# Shaping a minibinder against a bacterial AAA domain-containing protein

The binder covered a largely helical surface of a bacterial AAA domain-containing protein, where exposed hydrophobic side chains lay between polar loops and a few lysines. All structures and binding effects described here were computed, and none was measured.

Target sequence: MVKTIAIVNQKGEVGKTTISAILLSFLPKKNLKVLGVDVDPQANLSIIFLKNLPDNSTSYDLLLGKDIQPLKLKDFDLVFSNLKLAKIEQELSGVVAREYRLLKGLSKIRELYDVIIIDTPPSLSLLTLNSLFASDGIIVPTEAKFLGIVKLSNLWDILRGNKRIGNCSFYSTKHIIQDFT

Starting binder, 74 residues: MSEEYKEKKKLQKELQKLLKRFIKAMQSVNASDEKIEKVITEMIKVANGGSLTEEAIEKLEKLIEKLEKLAKKN

The predicted pose of the binder on its target:
Amino acid sequence: MVKTIAIVNQKGEVGKTTISAILLSFLPKKNLKVLGVDVDPQANLSIIFLKNLPDNSTSYDLLLGKDIQPLKLKDFDLVFSNLKLAKIEQELSGVVAREYRLLKGLSKIRELYDVIIIDTPPSLSLLTLNSLFASDGIIVPTEAKFLGIVKLSNLWDILRGNKRIGNCSFYSTKHIIQDFT
Amino acid sequence: MSEEYKEKKKLQKELQKLLKRFIKAMQSVNASDEKIEKVITEMIKVANGGSLTEEAIEKLEKLIEKLEKLAKKN
């Protein structure tokens, strides 16, 4: 079963991209097929891996409905961001159900992976909404008590559905989206 | 733009450099090493604190240095 998780933070920048980088580096060590998706126009996650960000098969292209091939890195695959993503709200002006674009794009490739990690922009935006609608759950680093009290081995078991830790569960994206809209 | 904006950009660049070091170190570690999981857990605690500050950067750097030493011992 594929688990799609958005890393969401509106105020603490150290948490979001750092958690994304940690998960993308550690989860493959547990024999998981992992995809990262950078949905932040600042591309903070993407620039960790490449100096020259590609113009093709990016999160911008994915949101426009183009077929993309995630870049294969050593331990996981990545859909890079770049500055073009800052124009996405203009590009999707007038598009019906524009908050579901990421979900639709990911549906074409999601079965290739065990876990998909989405690194979101730090503000409430159409990109954040797309990330939430595409996700089965979220991690909020500044308010994610789950990560503050859970060892990494327990996170793996929870993602596999084998274990719960106390009352700790992934938040439903449905409730979070209602708070943002 | 303010001095607050300039300070955040400086810290963002420092974080970027640290995460590049982290990714490189992780390519060389053995996944079953309990010491690696301990370091990762502490990094998550720092990240979970939220704010991009010099203190957070210093804590992350110390943890990444531990990871780099563990990666060298292999």

The binder's first helix lay along target Val14, Thr18, Ile22, Ser25 and Ile48. Its second reached target Ile19, Phe26, Lys30 and Leu152. Each round introduced mutations into the parent sequence, the best binder up to that point, and was judged against it.

## Round 1

Together, p.Gln16Trp and p.Ala47Tyr were predicted to weaken binding greatly. In helix 1, Trp16 traded target Ile47 for Thr17, Asn44 and Ile48. In helix 2, Tyr47 kept target Thr18 but left Ile19 for Val14 and Gly15, perhaps because a ring could not sit where alanine's methyl had.

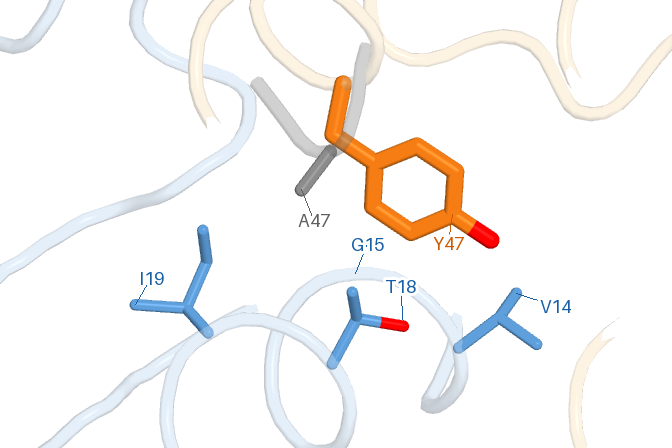
The p.Ala47Tyr site with target Val14, Gly15, Thr18 and Ile19, showing the old side chain in gray, the new in orange and target residues in blue. Throughout, dashed lines are the polar contacts of just the one model drawn; the text follows the consensus of the predictions, so the two can differ.

## Round 2

With p.Leu19Phe and p.Ile44Leu, the binder was predicted to bind more weakly. Phe19, in helix 1, exchanged target Thr17 for Ala21, while nearby binder Gln16 and Lys20 lost their packing. Leu44, in helix 2, retained target Ile19 and Ile22 but released Leu147 and Leu152. Either mutation could have been responsible.

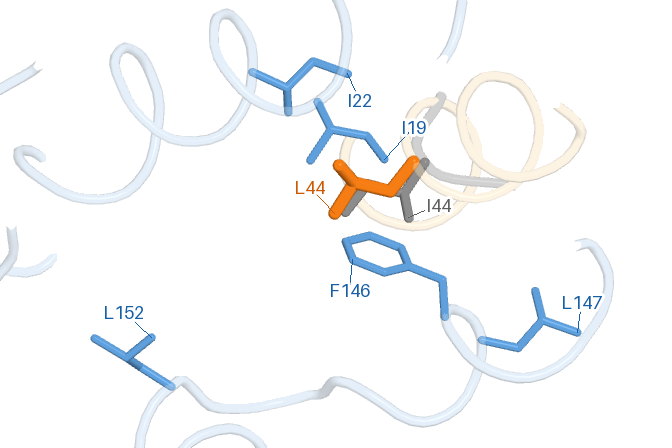
Binder p.Ile44Leu with target Ile19, Ile22, Phe146, Leu147 and Leu152.

## Round 3

The pair p.Val29Tyr and p.Glu37Trp was predicted to weaken binding. Tyr29, in the loop after helix 1, gained a backbone hydrogen bond to target Lys29. Trp37 still lay against target Phe26, but its uncharged ring could not replace glutamate's salt bridge to Lys30, a plausible cost.

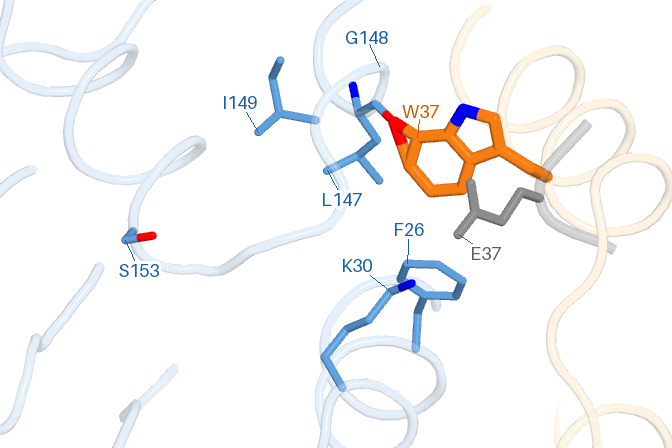
Binder p.Glu37Trp amid target residues including Phe26 and Lys30.

## Round 4

Combining p.Gln27Val with p.Ala47Met gave much weaker predicted binding. Val27, ending helix 1, gave up target Lys74 and made a backbone hydrogen bond to target Lys29. Met47 touched the same target residues as alanine, Thr18 and Ile19. Crowding was possible, but the contacts did not explain so large a drop.

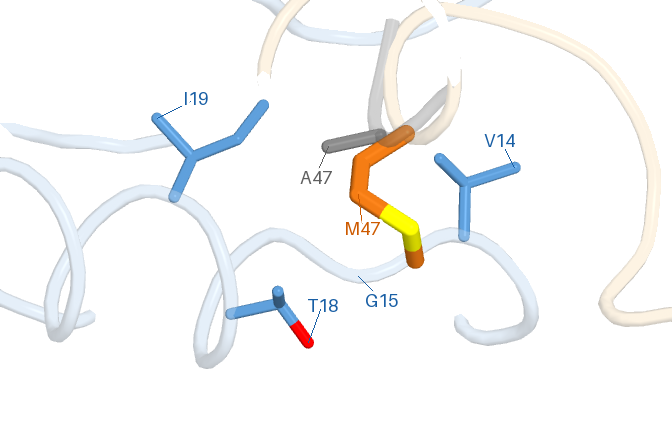
Binder p.Ala47Met with target Val14, Gly15, Thr18 and Ile19.

## Round 5

The helix 2 mutations p.Met43Tyr and p.Ile44Val were predicted to weaken binding. Tyr43 moved from target Ile22 to Thr18, and the shorter Val44 only grazed Ile19, surrendering isoleucine's hydrophobic packing. The binder shifted and helix 1 shed contacts, suggesting that this pair helped seat it.

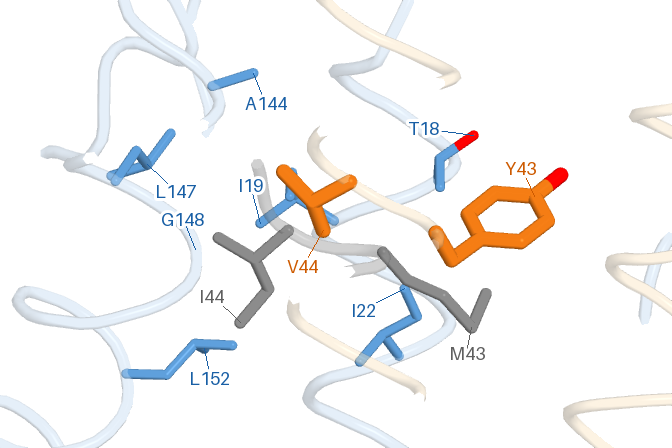
Binder p.Met43Tyr and p.Ile44Val near target Thr18, Ile19, Ile22 and Leu152.

## Round 6

A binder carrying p.Gln16Tyr and p.Ile40Leu was predicted to bind far more weakly. Tyr16 left target Ile47 for Val14, Thr17, Asn44 and Ile48, and Leu40, in helix 2, left target Leu152 for Ile22 and Val150. The binder moved, pulling its Phe22 off target Ser25. The new packing may have come at the expense of overall fit.

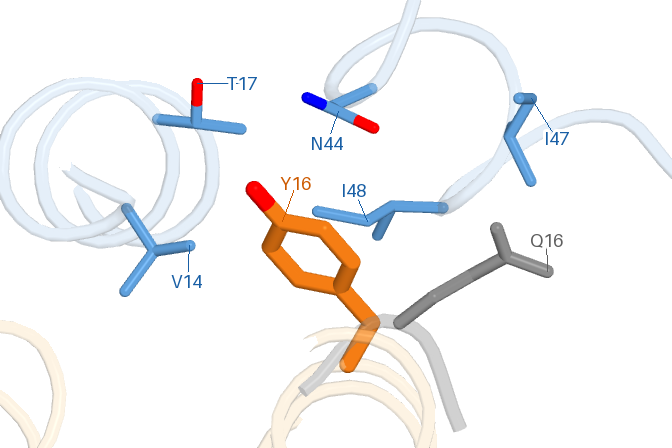
Binder p.Gln16Tyr with target Val14, Thr17, Asn44, Ile47 and Ile48.

## Round 7

Introducing p.Ala31Met and p.Leu60Phe left predicted binding essentially unchanged. Loop residue Met31 added target Phe26 to its contact with Lys29, and Phe60 reached target Thr18 from helix 3, where leucine had only brushed Val14. The added hydrophobic contact brought no net benefit, and the starting binder remained the parent sequence.

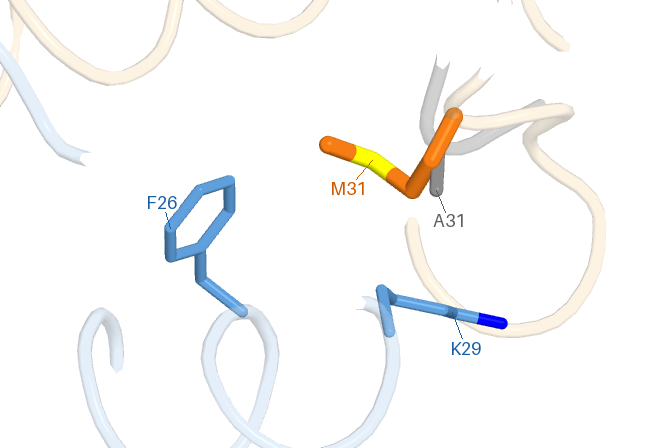
Binder p.Ala31Met with target Phe26 and Lys29.

## Round 8

The mutations p.Lys20Tyr and p.Asn48His were predicted to weaken binding sharply. Tyr20 scarcely reached target Ile48, against which lysine had packed. His48, late in helix 2, kept target Pro141 but replaced a hydrogen bond to the Ala144 backbone with a main-chain one to Glu143. The binder shifted and helix 1 loosened, so one or both rings may have fitted poorly.

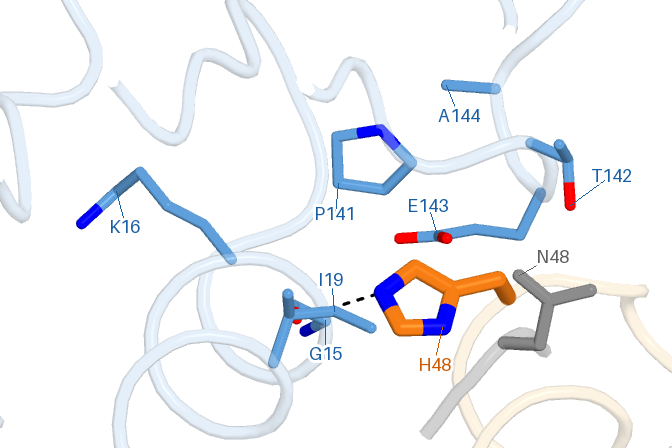
Binder p.Asn48His amid target residues including Pro141, Glu143 and Ala144.

## Round 9

With p.Leu15Val and p.Leu19Val in helix 1, predicted binding weakened. Val15 still met target Val14, while Val19 held target Thr18 and Ile48 but lost Thr17. Valine's shorter reach and lower helix propensity could both have mattered.

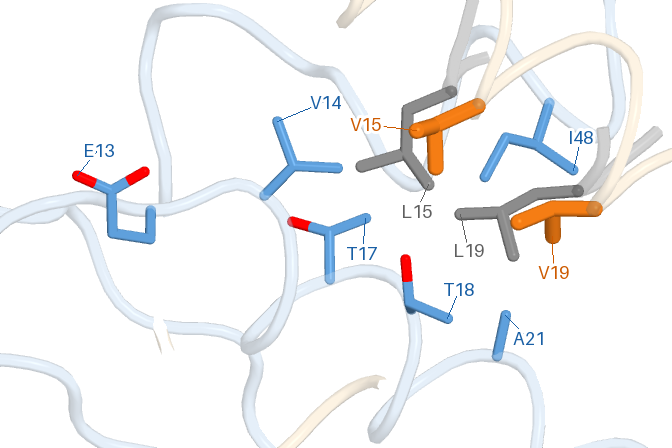
Binder p.Leu15Val and p.Leu19Val near target Val14, Thr17, Thr18 and Ile48.

## Round 10

Together, p.Thr41Glu and p.Ser51Lys were predicted to strengthen binding. In helix 2, threonine had hardly reached target Leu152, whereas the longer Glu41 packed against it and hydrogen-bonded to its backbone. Loop residue Lys51, like serine, merely skimmed target Val14. Glu41 seemed the likelier contributor, though it was not tested alone. Both mutations entered the parent sequence.

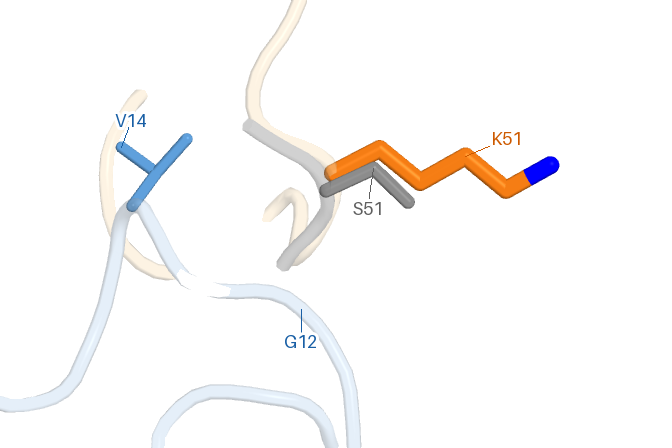
Binder p.Ser51Lys with target Gly12 and Val14.

## Round 11

The combination of p.Ala47Thr, p.Gly50Tyr and p.Leu52Phe was predicted to bind much more weakly. Branched Thr47 lost target Ile19. In the following loop, Tyr50 forfeited glycine's main-chain hydrogen bond to target Glu13, while Phe52 preserved packing on Val14. The turn may have depended on glycine's flexibility.

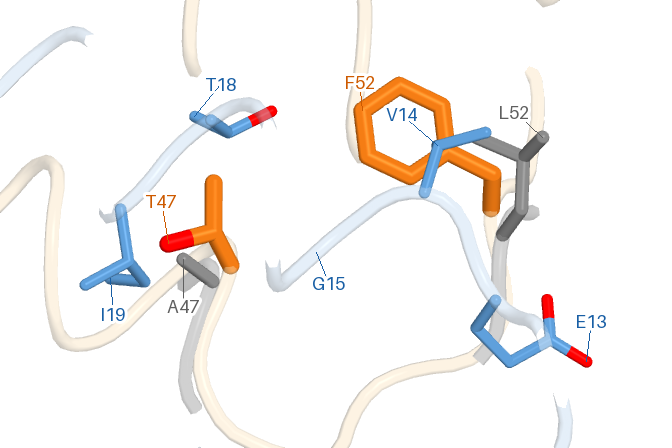
Binder p.Ala47Thr and p.Leu52Phe near target Glu13, Val14, Thr18 and Ile19.

## Round 12

With p.Ile44Leu and p.Asn48Ala, the binder was predicted to bind more tightly. Leu44 kept target Ile19 and Ile22 but released Phe146. Ala48 picked up that ring in place of asparagine's hydrogen bond to the target Glu143 backbone, and binder Ile40 gained target Ile22. Leu44 had also appeared in the weaker round 2 design, so its value may have depended on context. Both mutations were carried forward.

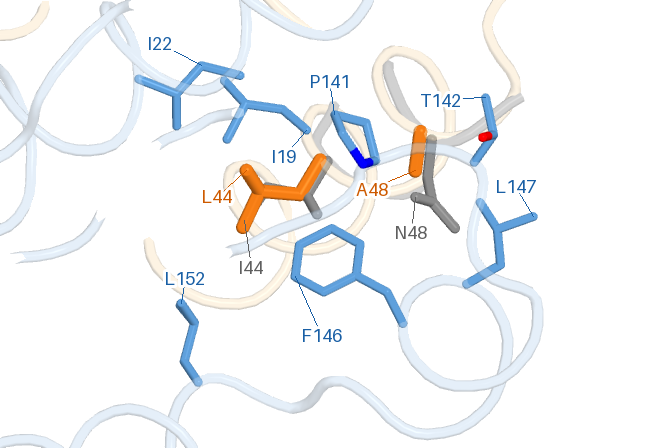
Binder p.Ile44Leu and p.Asn48Ala near target Ile19, Ile22, Phe146 and Leu147.

## Round 13

Pairing p.Phe22Leu with p.Leu60Val was predicted to weaken binding substantially. In helix 1, Leu22 retained target Ile22 but lost Ser25, and neighboring binder Ile23 lost target Ile48. Position 60 made no lasting contact before or after, which pointed to the missing ring, although an effect on the binder's fold remained possible.

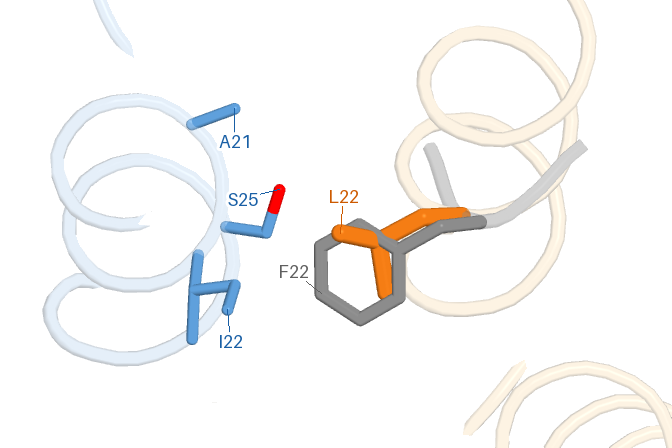
Binder p.Phe22Leu with target Ala21, Ile22 and Ser25.

## Round 14

The mutations p.Leu19Arg, p.Glu37Leu and p.Lys45Arg gave weaker predicted binding. Arg19 hydrogen-bonded to target Thr18 and the Val14 backbone, but brought a charge beside hydrophobic Ile48. Leu37 kept target Phe26 while losing Leu152 and the Lys30 salt bridge. Arg45 dropped lysine's glancing contact with target Leu147. The new hydrogen bonds apparently did not cover these costs.

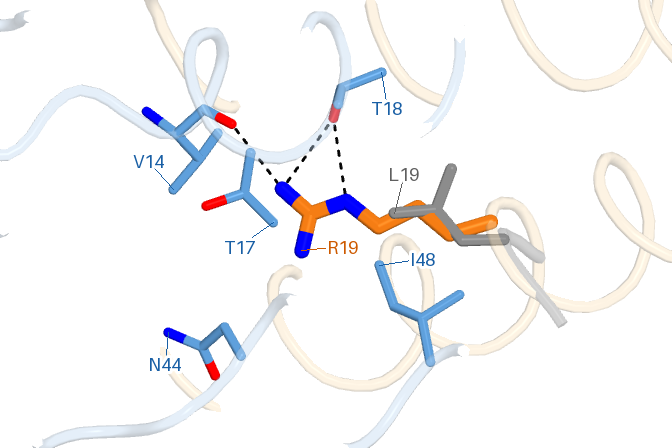
Binder p.Leu19Arg with target Val14, Thr17, Thr18, Asn44 and Ile48.

## Round 15

Introducing p.Lys45Tyr and p.Ala47Asp was predicted to weaken binding. Tyr45 packed against target Leu147 and hydrogen-bonded to the backbones of Leu147 and Val150. Asp47, however, abandoned target Thr18 and Ile19, and binder Ala48 lost target Phe146. A carboxylate probably suited alanine's snug, partly hydrophobic site poorly.

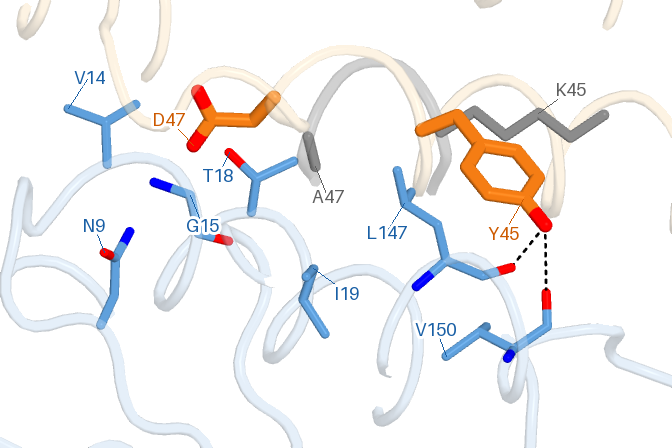
Binder p.Lys45Tyr and p.Ala47Asp near target Thr18, Ile19, Leu147 and Val150.

## Round 16

The combination of p.Gln16Met, p.Ile23Ala and p.Gly49Thr was predicted to bind more tightly. Met16 kept target Ile47 and added Asn44 and Ile48, perhaps because a flexible nonpolar chain could adapt where the earlier rings could not. Ala23 retained target Phe49 but lost Ile48, and binder Lys20 gained target Ile47. Thr49, like glycine, made no persistent contact. All three joined the parent sequence, their separate effects unresolved.

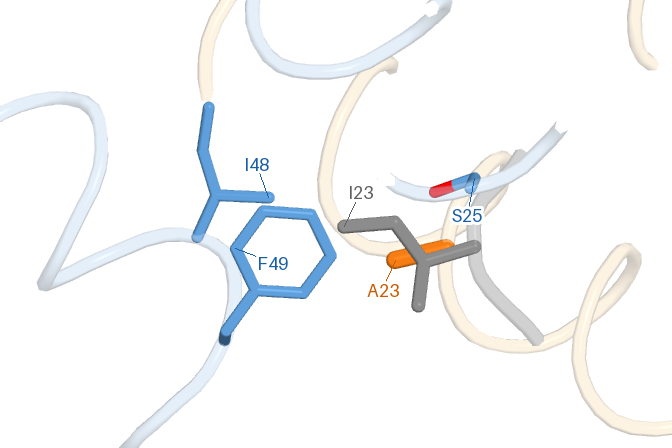
Binder p.Ile23Ala with target Ser25, Ile48 and Phe49.

## Round 17

Together, p.Ser32Glu and p.Met43Arg were predicted to weaken binding greatly. Loop residue Glu32 lost serine's contact with target Phe26, and binder Met26 and Val29 lost theirs with target Lys29. Arg43 still met target Ile22, but placing a charge against that hydrophobic side chain was probably costly.

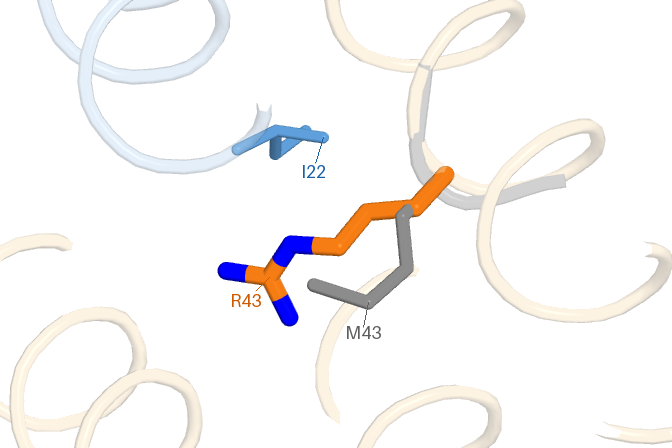
Binder p.Met43Arg with target Ile22.

## What the target wants from a binder

The round 16 design was the best overall. It had a confidently modelled interface and was predicted to bind far more tightly than the start, carrying p.Gln16Met, p.Ile23Ala, p.Thr41Glu, p.Ile44Leu, p.Asn48Ala, p.Gly49Thr and p.Ser51Lys.

Final binder: MSEEYKEKKKLQKELMKLLKRFAKAMQSVNASDEKIEKVIEEMLKVAATGKLTEEAIEKLEKLIEKLEKLAKKN

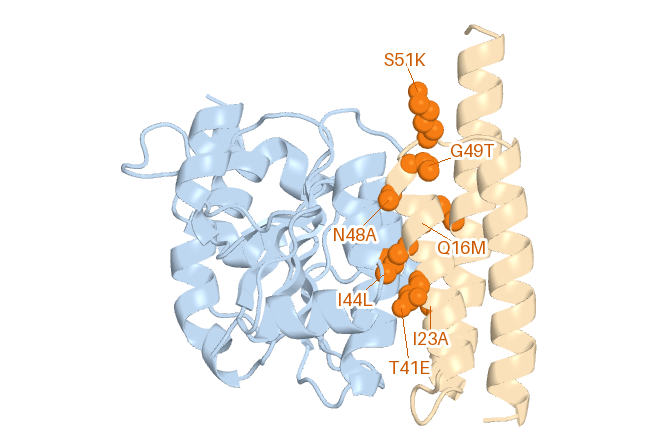
The final complex, with the target pale blue, the binder pale orange and side chains that differ from the start as orange spheres.

Because mutations always came in groups, preferences at single positions remained inferences. The predictions favored a hydrophobic center, with binder Phe22, Ile40, Met43 and Leu44 around target Ile22, and binder Met16 and Leu19 against target Ile48. They favored small residues at binder positions 47 and 48, facing target Thr18, Ile19 and Leu147. At the rim they favored glutamates, with binder Glu37 pairing with target Lys30 and Glu41 reaching the target Leu152 backbone.

The predictions argued against anything larger than alanine at binder position 47, rings at 16, replacing Leu19, Phe22 or Met43, and removing the charge at 37. Extra contacts alone did not ensure tighter predicted binding, and every design that shifted on the target fared worse.